# Fitting a nanobody to a DUF5611 domain-containing protein

A lone arginine stands out in the acid-rich, mostly helical site that this nanobody faces on its target, a DUF5611 domain-containing protein. All structures and binding effects here are model predictions, and experiments might show something different.

Target sequence: MSKYLVKVRSFINGKLHEPGDEVEFVGKAGSNLELITGENAVHKEVEKEPSSEELLELDQLRDIYEEMFGERPHKNTSAKTLKEKIDERRKELGV

Starting nanobody: QVQLVESGGGLVQAGDSLRLSCAASGLSIGYFAMGWFRQAPGREREFVASINYLGETSYGTDSVKGRFAISRDNAKNTMYLQMNSLKPEDTAVYYCAASLRRSSGGEYDYWGQGTQVTVSS

Predicted complex (target, then binder):
């Protein structure tokens, strides 16, 4: 379900909406609506919601990094980057 | 979801060898502490062996050390326990486990269902 900004007075979902209203709408939006968030499933590749297992793995990777390098990784460092740095370090150490 | 599945158990004679496998899904075992535990009837669960994210290994008792070897294959996401010179006292249900913590000495969060190893004299 996608959320839209109403640009022109419109009758949507059985209710009259004024410009500036936000509405959830299923279906093909016309020019009277401007997409704020999400599109019907198409949008999955743009925004990722990590699973609880992925979050736990990320926390573990951050902890390993700190142990190996002596400092916390930057909070925006991705799991992929952490794995790469850890794997590189393992290779250097022979482990 | 994380799953751990043991295999390779069975009935063997004293002196035989067995290799247990722990196939993991839902986590990359190379970044976690992994371990083997066992439980014989009427006894508490006993630590057998562990391997940490650096590949460092630990063993529970001197009677296990030198006969058992823990290893892993990160590419196959599988942990192993090689058990040599088996004795009747090794008879137990063997469990693999994974810890989401840094230390192999901490609590283990995920457990397999277990595989029976029976060693007859």
């Amino acid at each position: 379900m996608s959320k839209y900004l109403v640009k022109v007075r419109s009758f949507i979902n059985g209710k009259l909406h004024e410009p500036g209203d936000e509405v959830e709408f299923v279906g093909k939006a016309g020019s009277n609506l401007e997409l704020i968030t999400g599109e019907n499933a198409v949008h999955k590749e743009v925004e990722k919601e990590p699973s609880s297992e992925e979050l736990l793995e990320l926390d573990q990777l951050r902890d390993i990094y700190e142990e190996m390098f002596g400092e916390r990784p930057h909070k925006n460092t991705s799991a992929k980057t952490l794995k790469e740095k850890i794997d590189e370090r393992r290779k250097e150490l022979g482990v | 979801q994380v799953q751990l599945v043991e295999s390779g158990g069975g009935l063997v004679q004293a002196g035989d060898s067995l290799r247990l496998s722990c196939a993991a899904s839902g986590l990359s075992i190379g970044y976690f502490a992994m371990g083997w535990f066992r439980q014989a009837p009427g006894r508490e669960r006993e630590f057998v062996a562990s391997i940490n994210y650096l590949g460092e290994t630990s063993y529970g008792t001197d009677s296990v050390k030198g006969r058992f070897a823990i290893s892993r294959d990160n590419a196959k996401n599988t942990m192993y326990l090689q058990m040599n010179s088996l004795k009747p006292e090794d008879t137990a249900v063997y469990y693999c486990a994974a810890s989401l913590r840094r230390s192999s000495g901490g609590e283990y969060d995920y457990w397999g269902q277990g595989t029976q190893v029976t060693v007859s004299s």

Residues are numbered sequentially along each chain, not by an antibody scheme. Each trial mutates the incumbent, the best nanobody so far, and mutations are discarded unless stated otherwise.

1. Problem: Gly55 in CDR2 has no lasting contact with the target. What does Gly55→Ser do? Solution: Predicted binding is much stronger, and the mutation is kept. Ser55 only grazes target Val95, but binder Arg101 gains a backbone hydrogen bond to target Gln60 and a salt bridge to Glu67, while binder Tyr31 stops resting against target Arg90. The benefit may be indirect, through a shift in the loops.

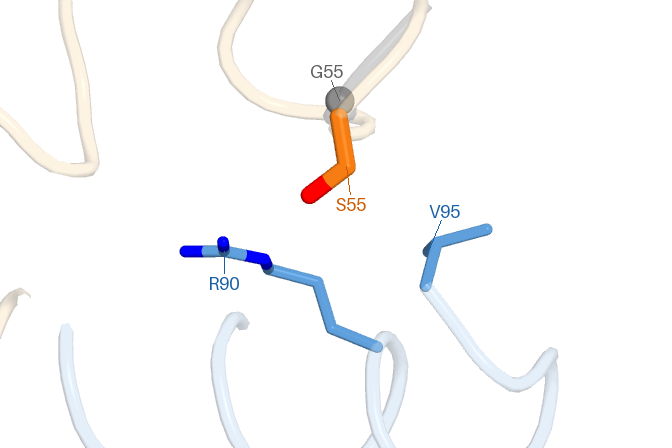
Gly55→Ser, with the old residue gray, the new one orange, and target Arg90 and Val95 blue. Dashes in these pictures mark polar contacts in a single prediction; the discussion ignores those that don't recur across predictions.

2. Problem: In CDR1, Gly30 makes a backbone hydrogen bond to target Arg90. Its neighbor Tyr31 nestles among target Leu61, Ile64, Lys83, Ile86 and Asp87, with a hydrogen bond to Asp87 and a backbone one to Gln60. How does Gly30→Leu with Tyr31→Phe fare? Solution: The variant is predicted to bind much worse. It cannot be placed reliably on the target. Losing the tyrosine hydroxyl may contribute, but either mutation could be responsible.

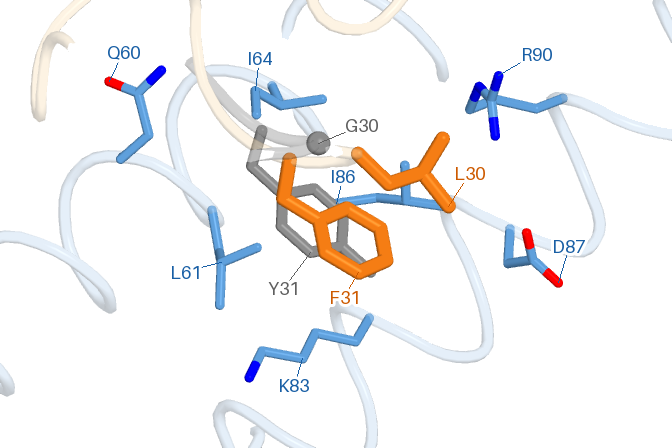
Gly30→Leu and Tyr31→Phe near target Ile64, Asp87 and Arg90.

3. Problem: Neither Ser58 in CDR2 nor Gly105 in CDR3 steadily touches the target. What follows from Ser58→Asp with Gly105→Tyr? Solution: Predicted binding is far weaker. Neither new residue engages the target, yet binder Gln1 and Val2 lose backbone hydrogen bonds to target Glu53, and binder Tyr53 leaves target Met68. This suggests that the nanobody shifts on the site.

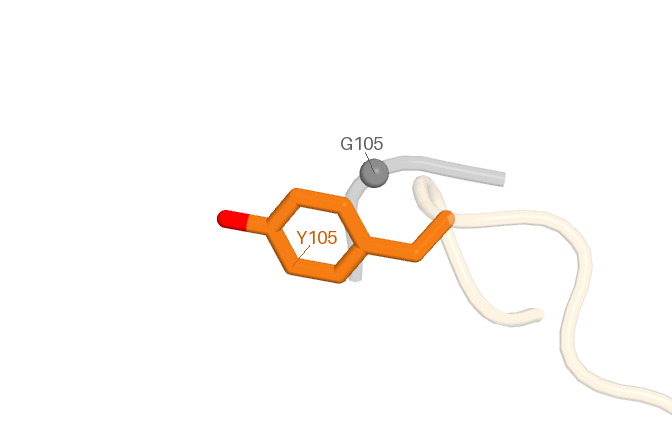
Gly105→Tyr, with no target residue close enough to draw.

4. Problem: Tyr53 in CDR2 lies against target Ile64, Glu67 and Met68, with a hydrogen bond to Glu67 and a backbone one to Arg90. What does Tyr53→Trp do? Solution: It is predicted to diminish binding greatly. Tryptophan loses both interactions with target Glu67 and keeps the rest. Its larger ring, lacking a hydroxyl, probably suits this partly polar spot less well.

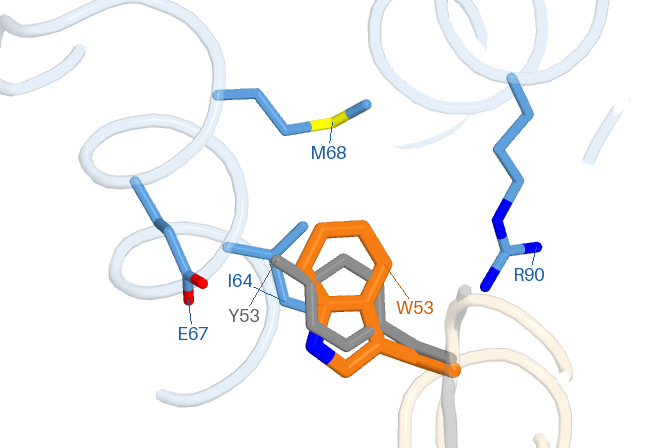
Tyr53→Trp beside target Ile64, Glu67, Met68 and Arg90.

5. Problem: Phe32 in CDR1 leans on target Leu56 and Gln60. What is the effect of Phe32→Leu? Solution: The mutation is predicted to be very harmful. No dependable binding arrangement emerges. Leucine is also hydrophobic, so the flat ring may be what this position needs.

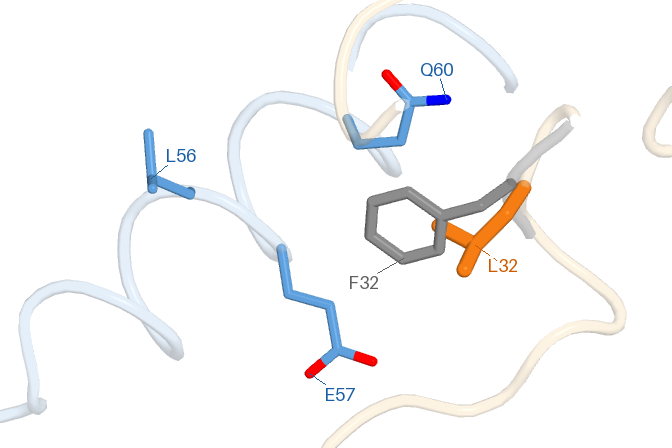
Phe32→Leu beside target Leu56, Glu57 and Gln60.

6. Problem: Gly26 in CDR1 brushes target Glu53, while binder Tyr31 fills the pocket beside target Asp87. What happens with Gly26→Ser and Tyr31→His? Solution: Predicted binding is much weaker. The nanobody's placement becomes uncertain. Histidine may be too small and polar for the pocket, although its effect is not isolated.

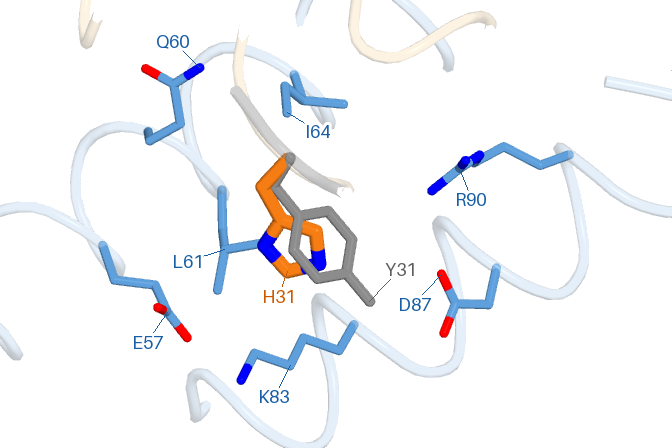
Tyr31→His, overlaid on the earlier pose, near target Leu61, Ile64 and Asp87.

7. Problem: Binder Phe32 touches target Leu56 and Gln60, while Ser99 in CDR3 has no steady partner. How does Phe32→Tyr with Ser99→Gln fare? Solution: The pair is predicted to boost binding, and both join the incumbent. Tyr32 lies against target Glu57 and Gln60 and hydrogen-bonds to Glu57, while binder Gln99 makes no lasting contact. Binder Arg102 gains contacts with target Gln60 and Asp63 and a salt bridge to Glu67. Binder Arg101 loses its bonds from trial 1, and binder Tyr110 leaves target Leu56. The added hydroxyl plausibly helps, but so might the CDR3 rearrangement.

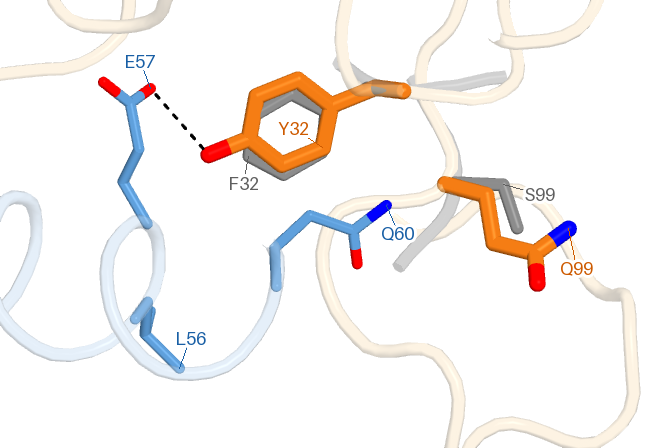
Phe32→Tyr and Ser99→Gln with target Leu56, Glu57 and Gln60.

8. Problem: Leu27 in CDR1 grazes target Glu57, and binder Tyr53 covers target Ile64 and Met68 while bonding to Glu67 and Arg90. What comes of Leu27→Ile with Tyr53→Trp? Solution: This design is predicted to bind worse. Ile27 keeps the same light touch, while Trp53 again lacks the hydrogen bond to target Glu67. Trial 4 makes tryptophan the likelier cause.

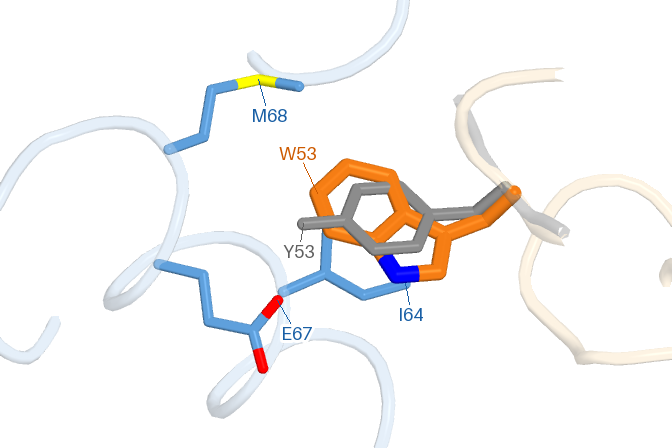
Tyr53→Trp beside target Ile64, Glu67 and Met68.

9. Problem: Binder Tyr32 engages target Glu57 and Gln60, while binder Gln99 has no steady contact. What do Tyr32→Phe and Gln99→Arg do together? Solution: Predicted binding is weaker. Phe32 touches the same residues but cannot hydrogen-bond to target Glu57. Binder Arg101 also replaces Arg102 at target Gln60 and Glu67. The result fits a useful hydroxyl at position 32, though position 99 changes too.

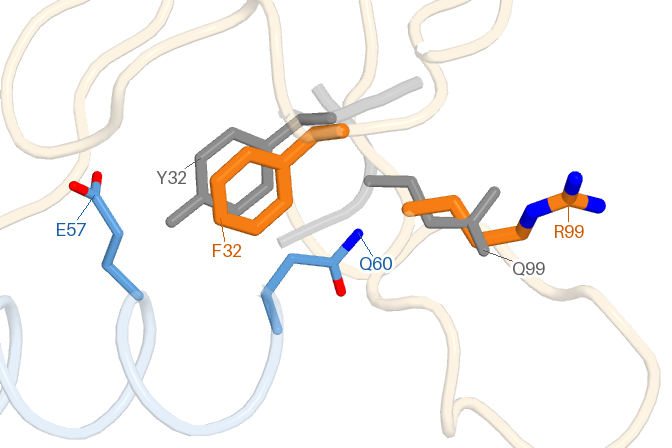
Tyr32→Phe and Gln99→Arg with target Glu57 and Gln60.

10. Problem: Ser28 in CDR1 hydrogen-bonds to target Glu57 and Lys83, and binder Ser55 skims target Arg90 and Val95. What follows from Ser28→Thr with Ser55→Gly? Solution: Together they are predicted to diminish binding sharply. Thr28 loses the hydrogen bonds and only brushes target Glu57, while binder Gly55 has no steady contact. Threonine's extra methyl may disturb the bonding geometry, but undoing trial 1 could also explain the loss.

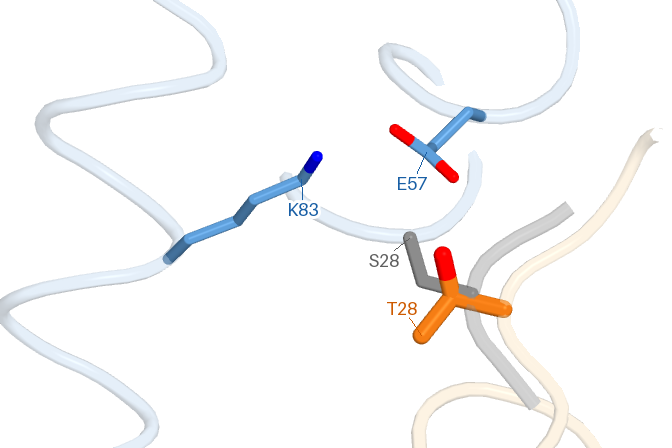
Ser28→Thr beside target Glu57 and Lys83.

11. Problem: Leu54 in CDR2 lightly touches target Met68 and Val95. What does Leu54→Gly do? Solution: The nanobody is predicted to bind far worse. It finds no reliable pose, which such faint contacts do not explain. Glycine may loosen the loop carrying binder Tyr53.

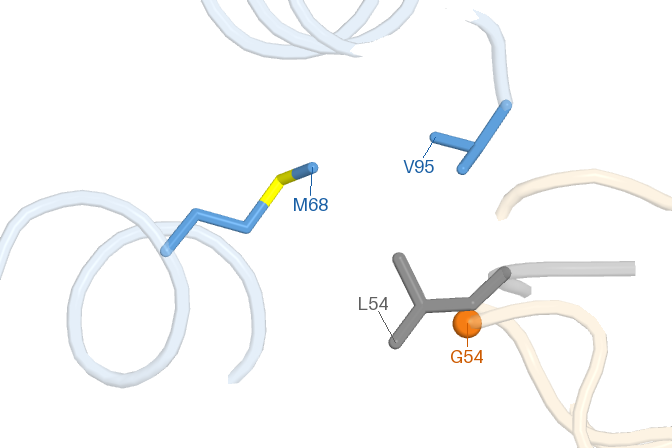
Leu54→Gly beside target Met68 and Val95.

12. Problem: Binder Tyr31 sits among target Leu61, Ile64, Lys83 and Ile86 and bonds to Asp87 and Gln60. How does Tyr31→Phe fare alone? Solution: Predicted binding is much weaker. Phenylalanine keeps the pocket and the backbone bond, but loses its contact and hydrogen bond with target Asp87. Since only a hydroxyl is removed, that hydrogen bond appears important.

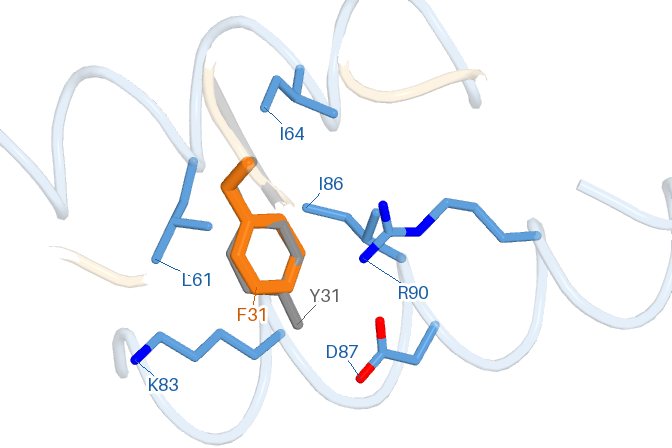
Tyr31→Phe, with the old binder overlaid on the new pose, near target Lys83, Ile86 and Asp87.

13. Problem: Binder Tyr31 offers a ring to the pocket and a hydroxyl to target Asp87. What is the effect of Tyr31→Gln? Solution: It is predicted to be very harmful. The variant has no trustworthy pose. Glutamine can donate hydrogen bonds, but probably lacks the reach and broad nonpolar face needed here.

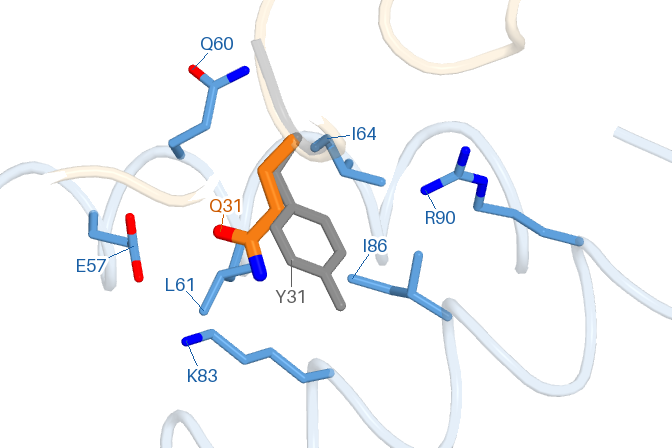
Tyr31→Gln, overlaid on the earlier pose, near target Leu61, Ile64 and Ile86.

14. Problem: The neighbors of binder Tyr31 include hydrophobic target Leu61, Ile64 and Ile86. What happens with Tyr31→Leu? Solution: Predicted binding is far weaker. No arrangement on the target is convincing. Hydrophobicity without the ring and hydroxyl seems insufficient.

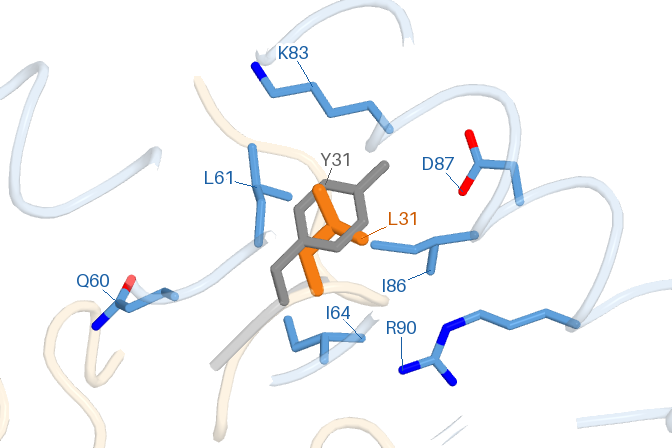
Tyr31→Leu among target Leu61, Ile64, Ile86 and Asp87.

15. Problem: Binder Tyr31 and Tyr53 both touch target Ile64 and hydrogen-bond to target Asp87 and Glu67, respectively. What comes of Tyr31→Ile with Tyr53→Arg? Solution: The variant is predicted to bind much worse. Its position on the target is unresolved. Removing both rings probably costs a close fit, though the change at position 31 might suffice.

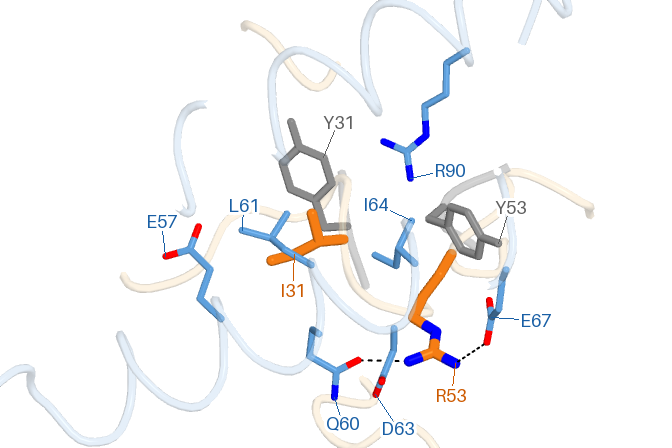
Tyr31→Ile and Tyr53→Arg near target Leu61, Ile64, Glu67 and Arg90.

16. Problem: Binder Gly30 makes a backbone hydrogen bond to target Arg90, and Arg101 in CDR3 now only grazes target Leu56. How does Gly30→Glu with Arg101→Met fare? Solution: Predicted binding is stronger, and the variant becomes the incumbent. Glu30 forms a salt bridge with target Arg90, despite lying near the like-charged Asp87. Binder Met101 stretches across target Gln60, Asp63, Ile64 and Glu67, with a backbone hydrogen bond to Gln60. Binder Tyr110 returns to target Leu56. In exchange, binder Tyr53 loses its hydrogen bond to target Glu67, and binder Tyr32 and Arg102 lose their snug fit against target Glu57 and Gln60, respectively. The salt bridge, the methionine's fit or both may outweigh these losses.

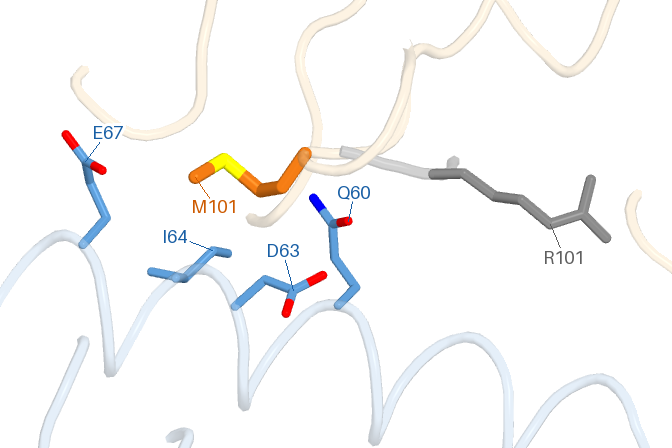
Arg101→Met, with the old binder overlaid on the new pose, beside target Gln60, Asp63, Ile64 and Glu67.

17. Problem: Ala33 in CDR1 and Glu107 in CDR3 have no lasting target contacts. What do Ala33→Asn and Glu107→Tyr do? Solution: They are predicted to diminish binding greatly. No reliable pose remains, and the contacts offer no explanation. Either mutation might distort a loop.

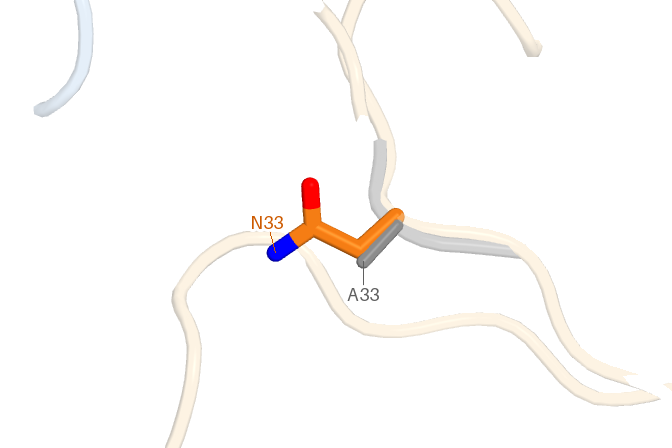
Ala33→Asn, overlaid on the earlier pose, with no target residue close enough to draw.

The best design comes from trial 16 and carries Gly30→Glu, Phe32→Tyr, Gly55→Ser, Ser99→Gln and Arg101→Met. It is predicted to bind much better than the starting nanobody, with a confidently modelled interface.

Final sequence: QVQLVESGGGLVQAGDSLRLSCAASGLSIEYYAMGWFRQAPGREREFVASINYLSETSYGTDSVKGRFAISRDNAKNTMYLQMNSLKPEDTAVYYCAAQLMRSSGGEYDYWGQGTQVTVSS

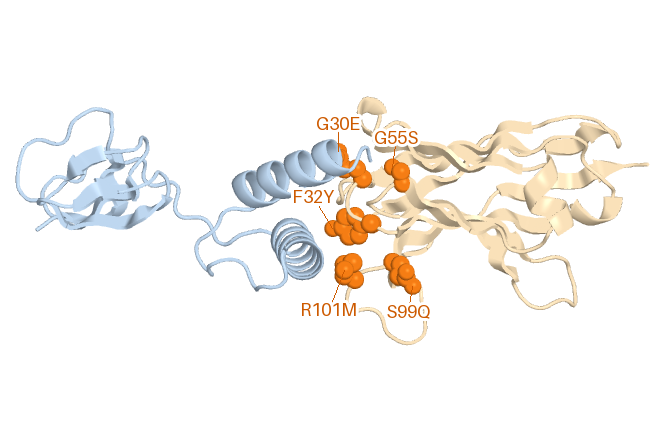
The final complex, with the target pale blue, the binder pale orange and side chains that differ from the start as orange spheres.

The predictions favor an interface anchored by tyrosine at binder position 31, its ring among target Leu61, Ile64, Lys83 and Ile86 and its hydroxyl at Asp87. Around it, binder Ser28 and Tyr32 hydrogen-bond to target Glu57, binder Tyr53 covers target Ile64 and Met68, and binder Leu100 and Tyr110 cover target Leu56. Binder Glu30, facing target Arg90, and the flexible, nonpolar binder Met101 are favored as a pair. In CDR2, Leu54 and Ser55 are preferred to glycine despite their faint contacts.

The predictions argue against replacing binder Tyr31, removing the ring at position 32 or putting tryptophan at 53. They also advise care with loop residues that do not touch the target, since changing those can cost contacts elsewhere.